# Reading a nanobody interface with carbamate kinase

The target is carbamate kinase from Lactobacillus, or possibly one domain of it. The site spans a hydrophobic strand, neighboring helices and loops rich in charged residues.

Target sequence: MAEDINADELVILTTVDNAYLNYRKEDQQTIVKVTVDQLKQYLNEGHFVEGSMKPKIEAAIEFTEKTGNSTIITSLKNAAKLNDGVGTIVYN

Starting nanobody (VHH): EVQLVESGGGLVQPGRSLTLSCAASGFPVSTSLVGWYRQAPGKQRELVAAIFGDETGYADSVKGRFTISRDNAKNSIYLQMNSLRPEDTALYYCARHPGEVMSPASAYWGQGTQVTVSS

The predicted pose of the binder on its target:
Amino acid sequence: MAEDINADELVILTTVDNAYLNYRKEDQQTIVKVTVDQLKQYLNEGHFVEGSMKPKIEAAIEFTEKTGNSTIITSLKNAAKLNDGVGTIVYN
Amino acid sequence: EVQLVESGGGLVQPGRSLTLSCAASGFPVSTSLVGWYRQAPGKQRELVAAIFGDETGYADSVKGRFTISRDNAKNSIYLQMNSLRPEDTALYYCARHPGEVMSPASAYWGQGTQVTVSS
Repeated sequence: MAEDINADELVILTTVDNAYLNYRKEDQQTIVKVTVDQLKQYLNEGHFVEGSMKPKIEAAIEFTEKTGNSTIITSLKNAAKLNDGVGTIVYN
Repeated sequence: EVQLVESGGGLVQPGRSLTLSCAASGFPVSTSLVGWYRQAPGKQRELVAAIFGDETGYADSVKGRFTISRDNAKNSIYLQMNSLRPEDTALYYCARHPGEVMSPASAYWGQGTQVTVSS
């Protein structure tokens, strides 16, 4: 039976290539790979802008927590390159 | 109610061009995340190109050779394929993804159109 376990991953599109800590500040850091628990901590620390990245982070946490499957947050131009390890990968 | 119908496939020689069309109904292409996928024999279906709003994305294997576009008045999307190679041989599918989320499991698919590039 043809089965694609990676077809259960979620890709959430945003205008930026990754989620970031301290977005648009001198100490901006790219979130590359992050657990749900660490991402919740970053969310509580206020790293994500309401009405844009914050809802997407919340959706990624919810999906990955409920399903055990990874969520990828990235731009459309990177979405066709998922095999190259692009974007912010949220895992449990 | 969501329907996607691909056309424009065929047999072509290497180095030639084809334009694929996808006529969409039941949703507006202008505000939707839509794209082209392909599946070669024995391989998994892969994203080739996508368009959403003013943004586009392309697989590295087709960048510079393929161009996705849409015609909002005709509610259609297109794939212009230039400099075709034998490895572009595949069944090409048009897809619509709900919202801003790309997942093959939640996508709406057409039936596909075959592109064969052979000497």

None of these nanobodies has been made or assayed, so every structure and binding effect is a prediction. Numbering runs sequentially along each chain and follows no antibody scheme.

At the start, the binder's CDR3 forms backbone hydrogen bonds with the target strand at Val11 and Leu13, while CDR1 rests against target Leu13 and CDR2 against target Leu76. Each design is built on and compared with the reference, the best design so far.

## Leu33Met

What happens when methionine replaces this CDR1 leucine? The mutation is predicted to weaken binding. Leu33 sits against target Leu13, whereas the methionine design cannot be placed reliably on the target. A branched side chain may suit this spot better than a long, flexible one.

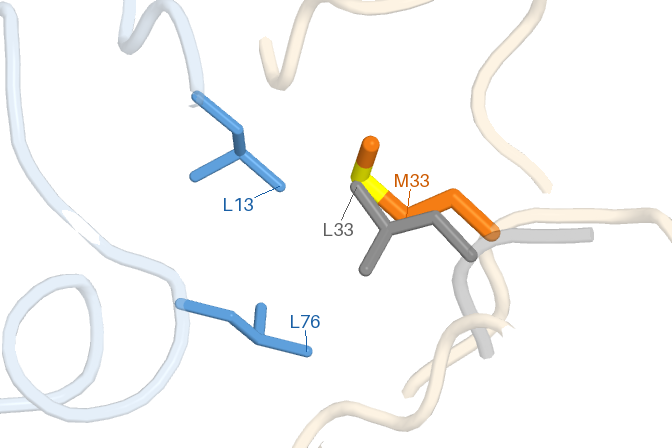
Leu33Met beside target Leu13 and Leu76, with the old side chain gray, the new one orange and target residues blue. In every panel, a dashed line is a polar contact in that particular model; the text counts only contacts that most of the models share.

## Val101Ile/Pro104Leu

How do larger aliphatic residues fare in CDR3? Predicted binding stays about the same. Ile101 meets target Leu10 as valine does, and Leu104 gives up only proline's faint contact with target Ala7.

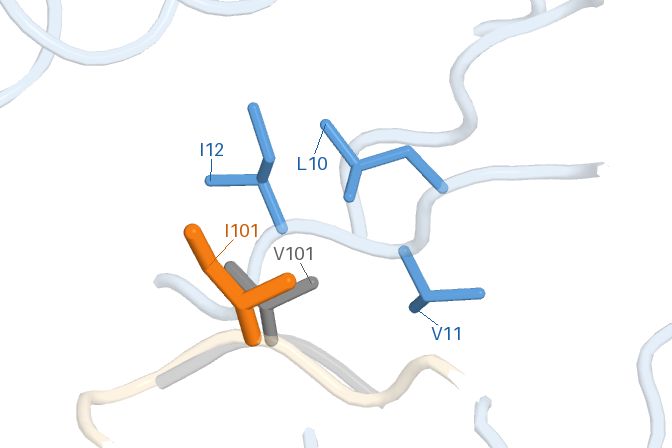
Val101Ile with target Leu10, Val11 and Ile12.

## Ala50Met

Does a longer side chain at this CDR2 position matter? It is predicted to leave binding essentially unchanged. Alanine grazes target Leu76 and methionine settles against it, so a fuller contact need not bring a gain.

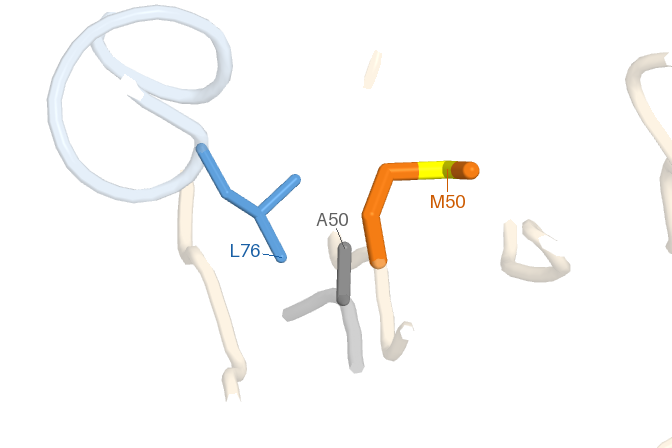
Ala50Met next to target Leu76.

## Met102Ile

What if the CDR3 methionine becomes isoleucine? This is predicted to strengthen binding, and the design becomes the reference. The backbone hydrogen bond to target Val11 remains, while side-chain packing shifts from target Leu13 to Ile5. Isoleucine branches at its beta carbon and favors an extended backbone, which plausibly helps CDR3 pair with the target strand.

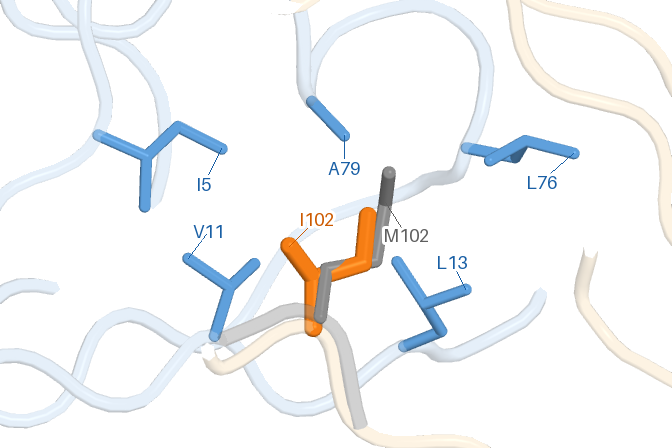
Met102Ile among target Ile5, Val11, Leu13, Leu76 and Ala79.

## Thr56Ile

Does trading a CDR2 hydroxyl for more hydrocarbon change anything? Binding is predicted to hold steady. Both residues only skim target Leu76 and Lys77, probably leaving little chance to bury the added surface.

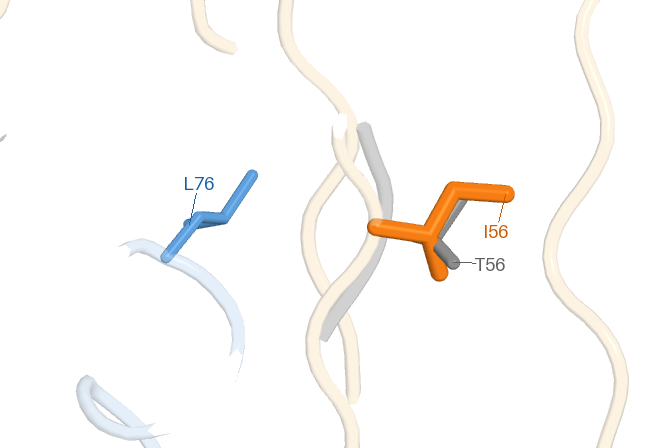
Thr56Ile near target Leu76.

## Ile102Phe

What does an aromatic ring do at binder position 102? It is predicted to weaken binding sharply. Isoleucine lies against target Ile5 and hydrogen-bonds through its backbone to Val11, but phenylalanine yields no dependable bound arrangement. The ring may be too bulky to sit comfortably beside the strand.

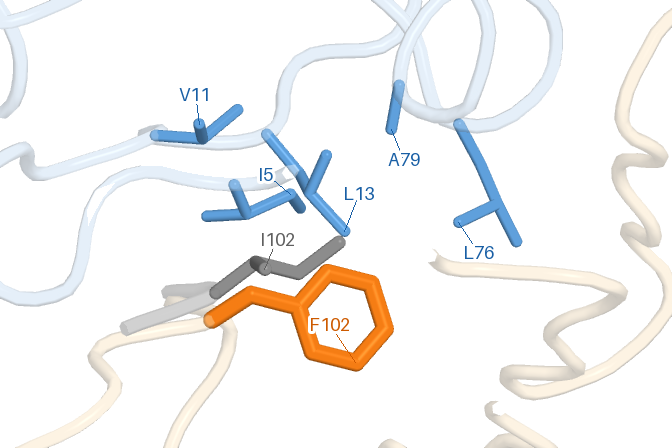
Ile102Phe laid onto the reference pose, with target Ile5, Val11, Leu13, Leu76 and Ala79.

## Glu100Arg/Val101Asn

Suppose CDR3 reverses a charge and gains a polar neighbor: what follows? Together the mutations are predicted to weaken binding. Arg100 keeps the backbone hydrogen bond to target Leu13 and leans on that residue, but the salt bridge to target Lys56 gives way to neighboring positive charges. Asn101 still meets target Leu10. Repulsion may outweigh the packing gained elsewhere, though neither mutation is tried alone.

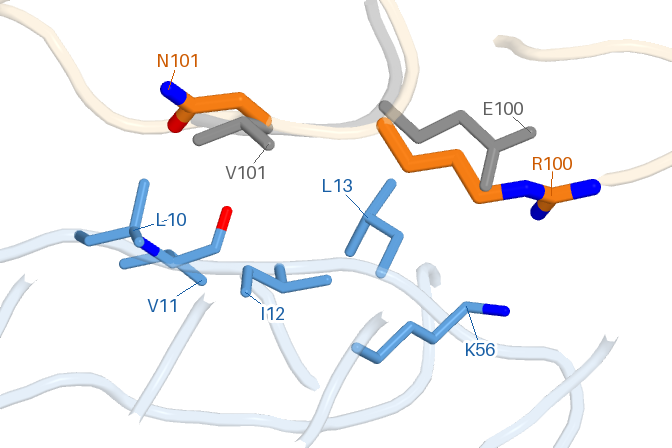
Glu100Arg/Val101Asn with target Leu10 through Leu13 and Lys56.

## Ala105Tyr

How does tyrosine compare with alanine late in CDR3? The swap is predicted to weaken binding. Alanine brushes target Ala7, while tyrosine finds no consistent partner, and binder Leu47 gains contact with target Ala79. These small shifts do not explain the loss.

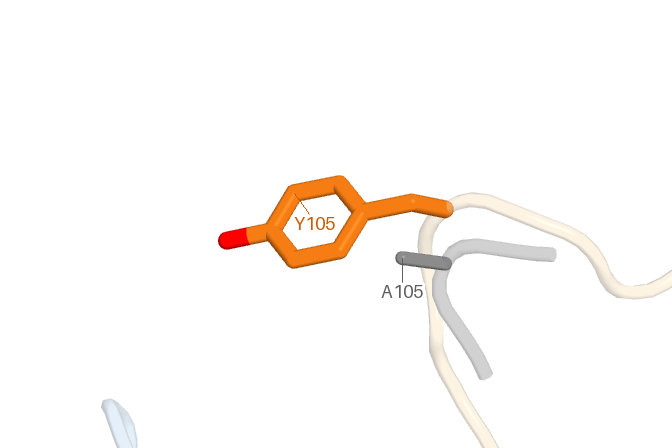
Ala105Tyr, with the earlier binder laid onto the new pose.

## Gly57Tyr

What comes of giving this CDR2 glycine a side chain? Tyrosine is predicted to weaken binding greatly. Glycine lies just within reach of target Leu76 and Lys77, and the new design has no trustworthy placement. The ring may crowd the target helix, or the loop may need glycine's backbone freedom.

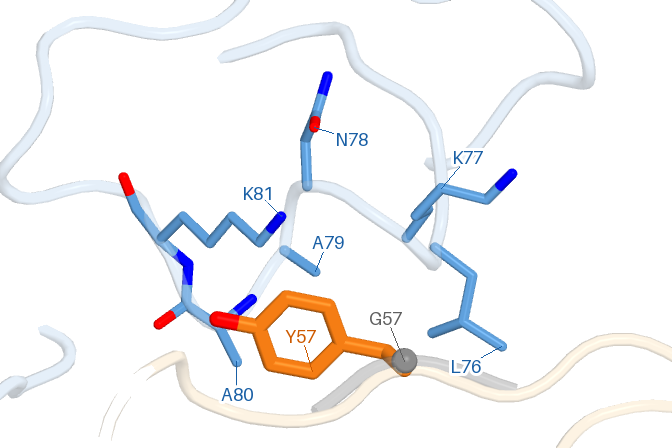
Gly57Tyr laid onto the reference pose beside target Leu76 through Lys81.

## Tyr58Asp

And if the next CDR2 residue turns acidic? Little change in binding is predicted. Tyrosine lightly touches target Ala80 and Lys81, and aspartate adds a glancing contact with Lys77. Despite the nearby lysines, no salt bridge forms.

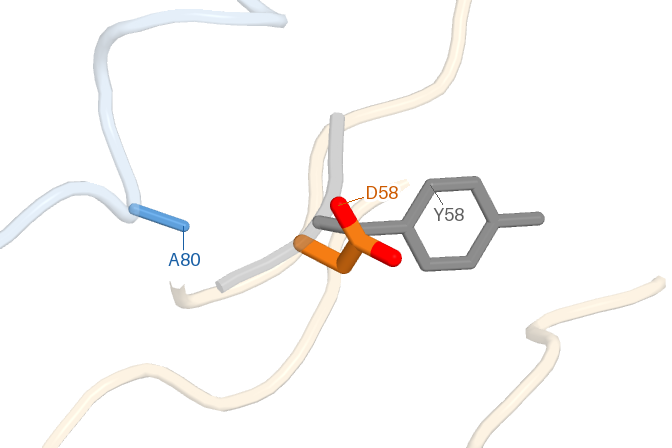
Tyr58Asp near target Ala80.

## Leu33Ile

Does it matter where this CDR1 side chain branches? Predicted binding is about level with the reference. Isoleucine preserves leucine's contact with target Leu13, and added packing by binder Leu47 and Ile102 brings no clear benefit.

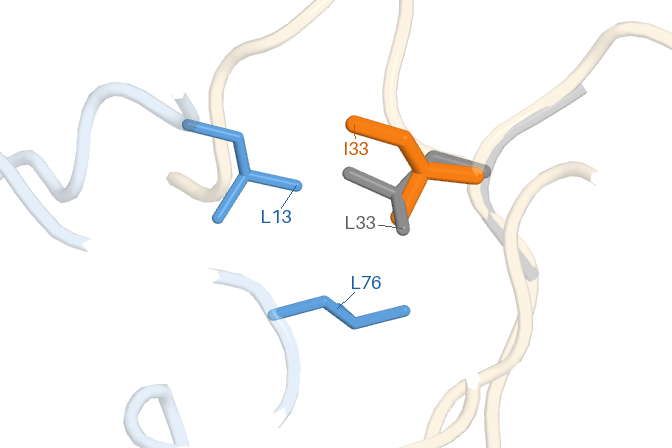
Leu33Ile with target Leu13 and Leu76.

## Leu33Met/Glu55Gln

What if methionine in CDR1 comes with the removal of a CDR2 charge? The pair is predicted to weaken binding. Met33 still rests on target Leu13 and Gln55 on target Leu76, so the contacts offer no clear cause. Methionine is a suspect, given its result alone, but glutamine's share is unknown.

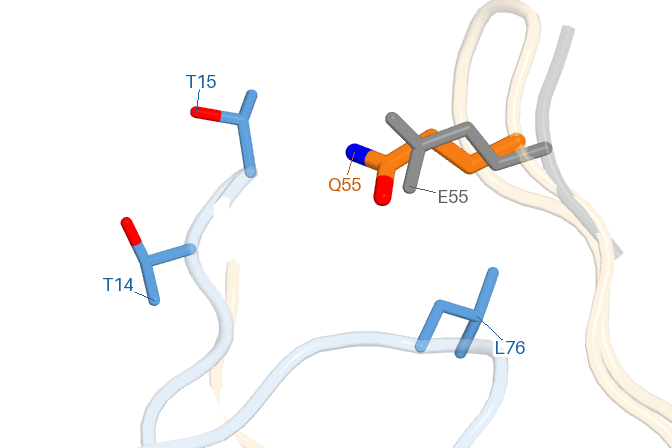
Glu55Gln with target Thr14, Thr15 and Leu76.

## Ile51Met

How does a more flexible residue fare here in CDR2? It makes no appreciable difference to predicted binding. Isoleucine and methionine alike make only marginal contact with target Leu76.

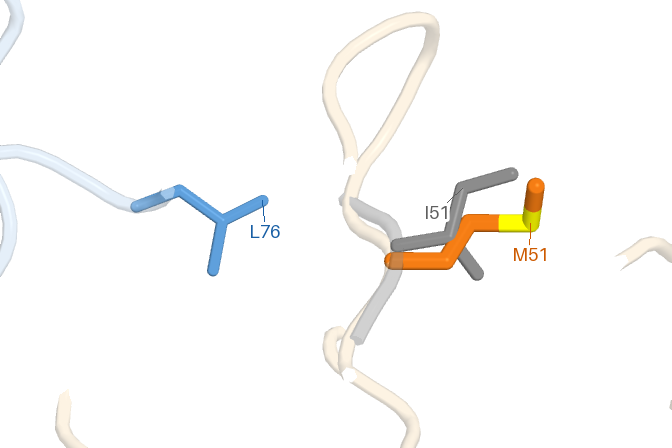
Ile51Met near target Leu76.

## Glu100Leu

What happens when the CDR3 glutamate turns hydrophobic? Leucine is predicted to weaken binding. The backbone hydrogen bond to target Leu13 survives, but the salt bridge to target Lys56 is gone. Because this mutation stands alone, it suggests that the charge pair itself contributes.

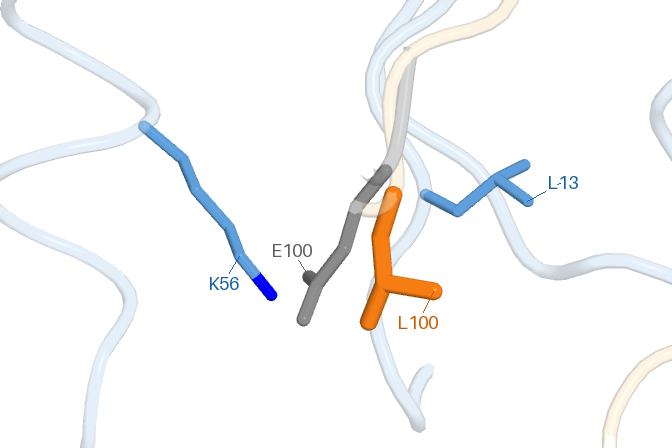
Glu100Leu with target Leu13 and Lys56.

## Thr56Val/Ser103Pro

What about valine in CDR2 together with proline in CDR3? This combination is predicted to weaken binding severely. In the reference, Thr56 grazes target Leu76 and Lys77, and Ser103 grazes target Ala7, Glu9 and Leu10. The new design settles into no convincing pose. Proline restricts the backbone and may distort CDR3, though its effect cannot be separated from valine's.

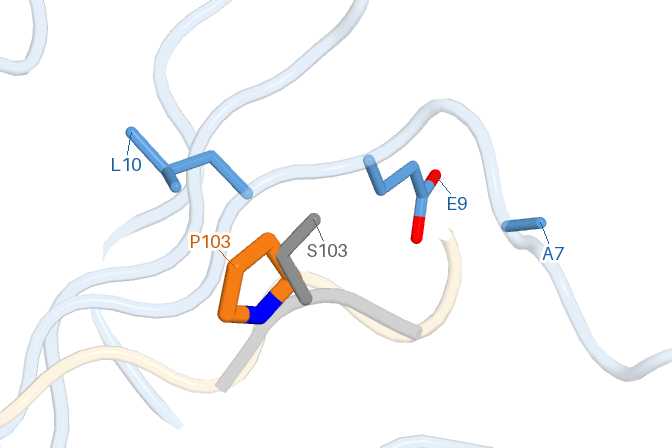
Ser103Pro with target Ala7, Glu9 and Leu10.

## Phe52Val/Glu100Leu

How does a smaller CDR2 residue combine with leucine in CDR3? These mutations are predicted to weaken binding. Val52 loses phenylalanine's light touch on target Leu13, and Leu100 again cannot pair with target Lys56. Since Glu100Leu is unfavorable alone, the result says little about valine.

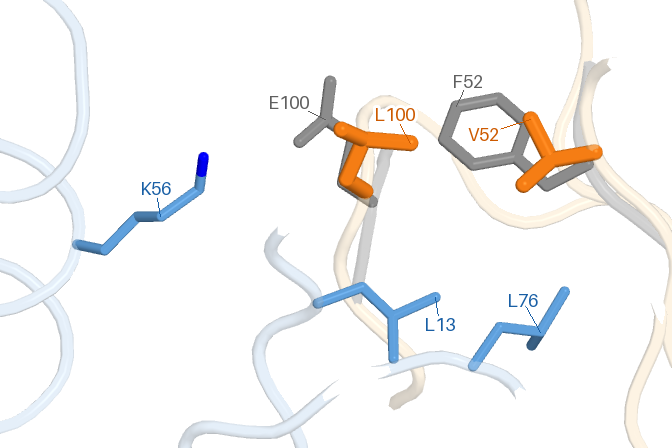
Phe52Val/Glu100Leu with target Leu13, Lys56 and Leu76.

## Leu33Val/Phe52Trp

What if a CDR1 side chain shrinks while a CDR2 ring grows? The pair is predicted to strengthen binding, and both mutations join Ile102 in the reference. Val33 keeps contact with target Leu13. Where phenylalanine only skims target Leu13 and Leu76, tryptophan lies against Leu13 and Thr14. Binder Ala50 also closes on target Leu76, and binder Ile102 on target Leu13. Valine may make room for the larger ring, but the credit belongs to the pair.

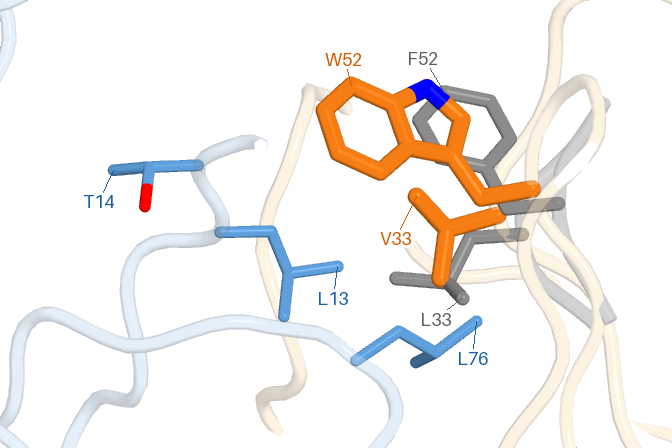
Leu33Val/Phe52Trp with target Leu13, Thr14 and Leu76.

## Tyr58Gln/Ile102Phe

In this new setting, how do glutamine in CDR2 and phenylalanine in CDR3 fare? They are predicted to weaken binding by a wide margin. Gln58, like tyrosine, hardly reaches target Ala80 and Lys81. Phe102 retains isoleucine's backbone hydrogen bond and its contacts with target Leu13 and Leu76, adding packing against Val11 and Ala79. However, binder Val101 loses target Ile12. Given the earlier Ile102Phe result, the ring may be pushing CDR3 out of place.

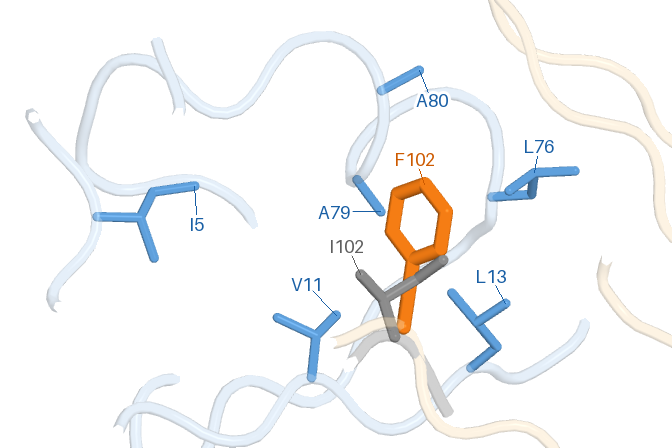
Ile102Phe among target Ile5, Val11, Leu13, Leu76, Ala79 and Ala80.

## Ser103Arg

What does a long, positive side chain do in place of this CDR3 serine? Arginine is predicted to strengthen binding, and it is carried forward. Serine just reaches target Leu10, whereas arginine lies along Leu10 and Phe63 and forms a salt bridge with target Asp8. Binder Ala105 also comes to rest on that aspartate. Arginine probably fits because its hydrocarbon stem covers a hydrophobic patch while its charged tip reaches an acid.

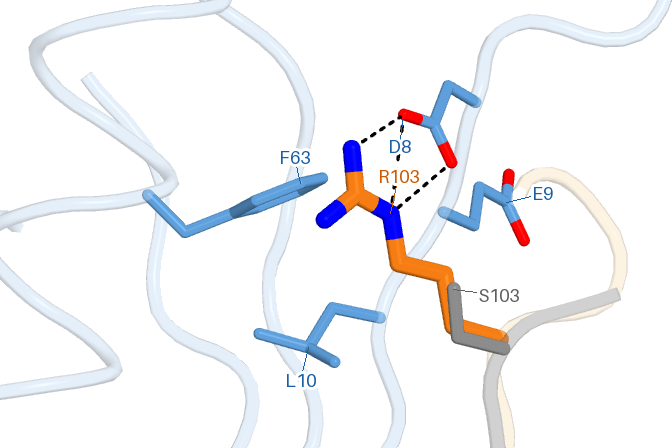
Ser103Arg with target Asp8, Glu9, Leu10 and Phe63.

## Leu33Val/Phe52Trp/Met102Ile/Ser103Arg

The best design overall carries these four mutations, which together are predicted to strengthen binding greatly over the start.

Final nanobody: EVQLVESGGGLVQPGRSLTLSCAASGFPVSTSVVGWYRQAPGKQRELVAAIWGDETGYADSVKGRFTISRDNAKNSIYLQMNSLRPEDTALYYCARHPGEVIRPASAYWGQGTQVTVSS

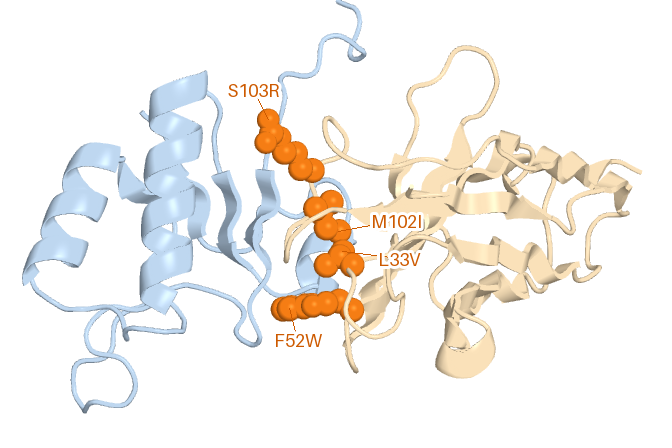
The final complex, with the target pale blue, the binder pale orange and side chains that differ from the start as orange spheres.

What, then, does this target want from a binder? The predictions favor a CDR3 whose backbone pairs with the target strand at Val11 and Leu13. Along that loop, they favor glutamate at 100 facing target Lys56, valine or isoleucine at 101 against target Leu10, compact isoleucine at 102, and arginine at 103 reaching target Asp8. Nearby, they favor binder Val33 and Trp52 together over target Leu13, with binder Leu47, Ala50 and Glu55 resting on the helix that bears target Leu76 and Ala80.

The substitutions tried alone at binder positions 50, 51, 56 and 58 make little predicted difference. The predictions argue against losing the acid at 100, placing methionine at 33, or adding aromatic bulk at 57, 102 or 105, and, less certainly, against proline at 103.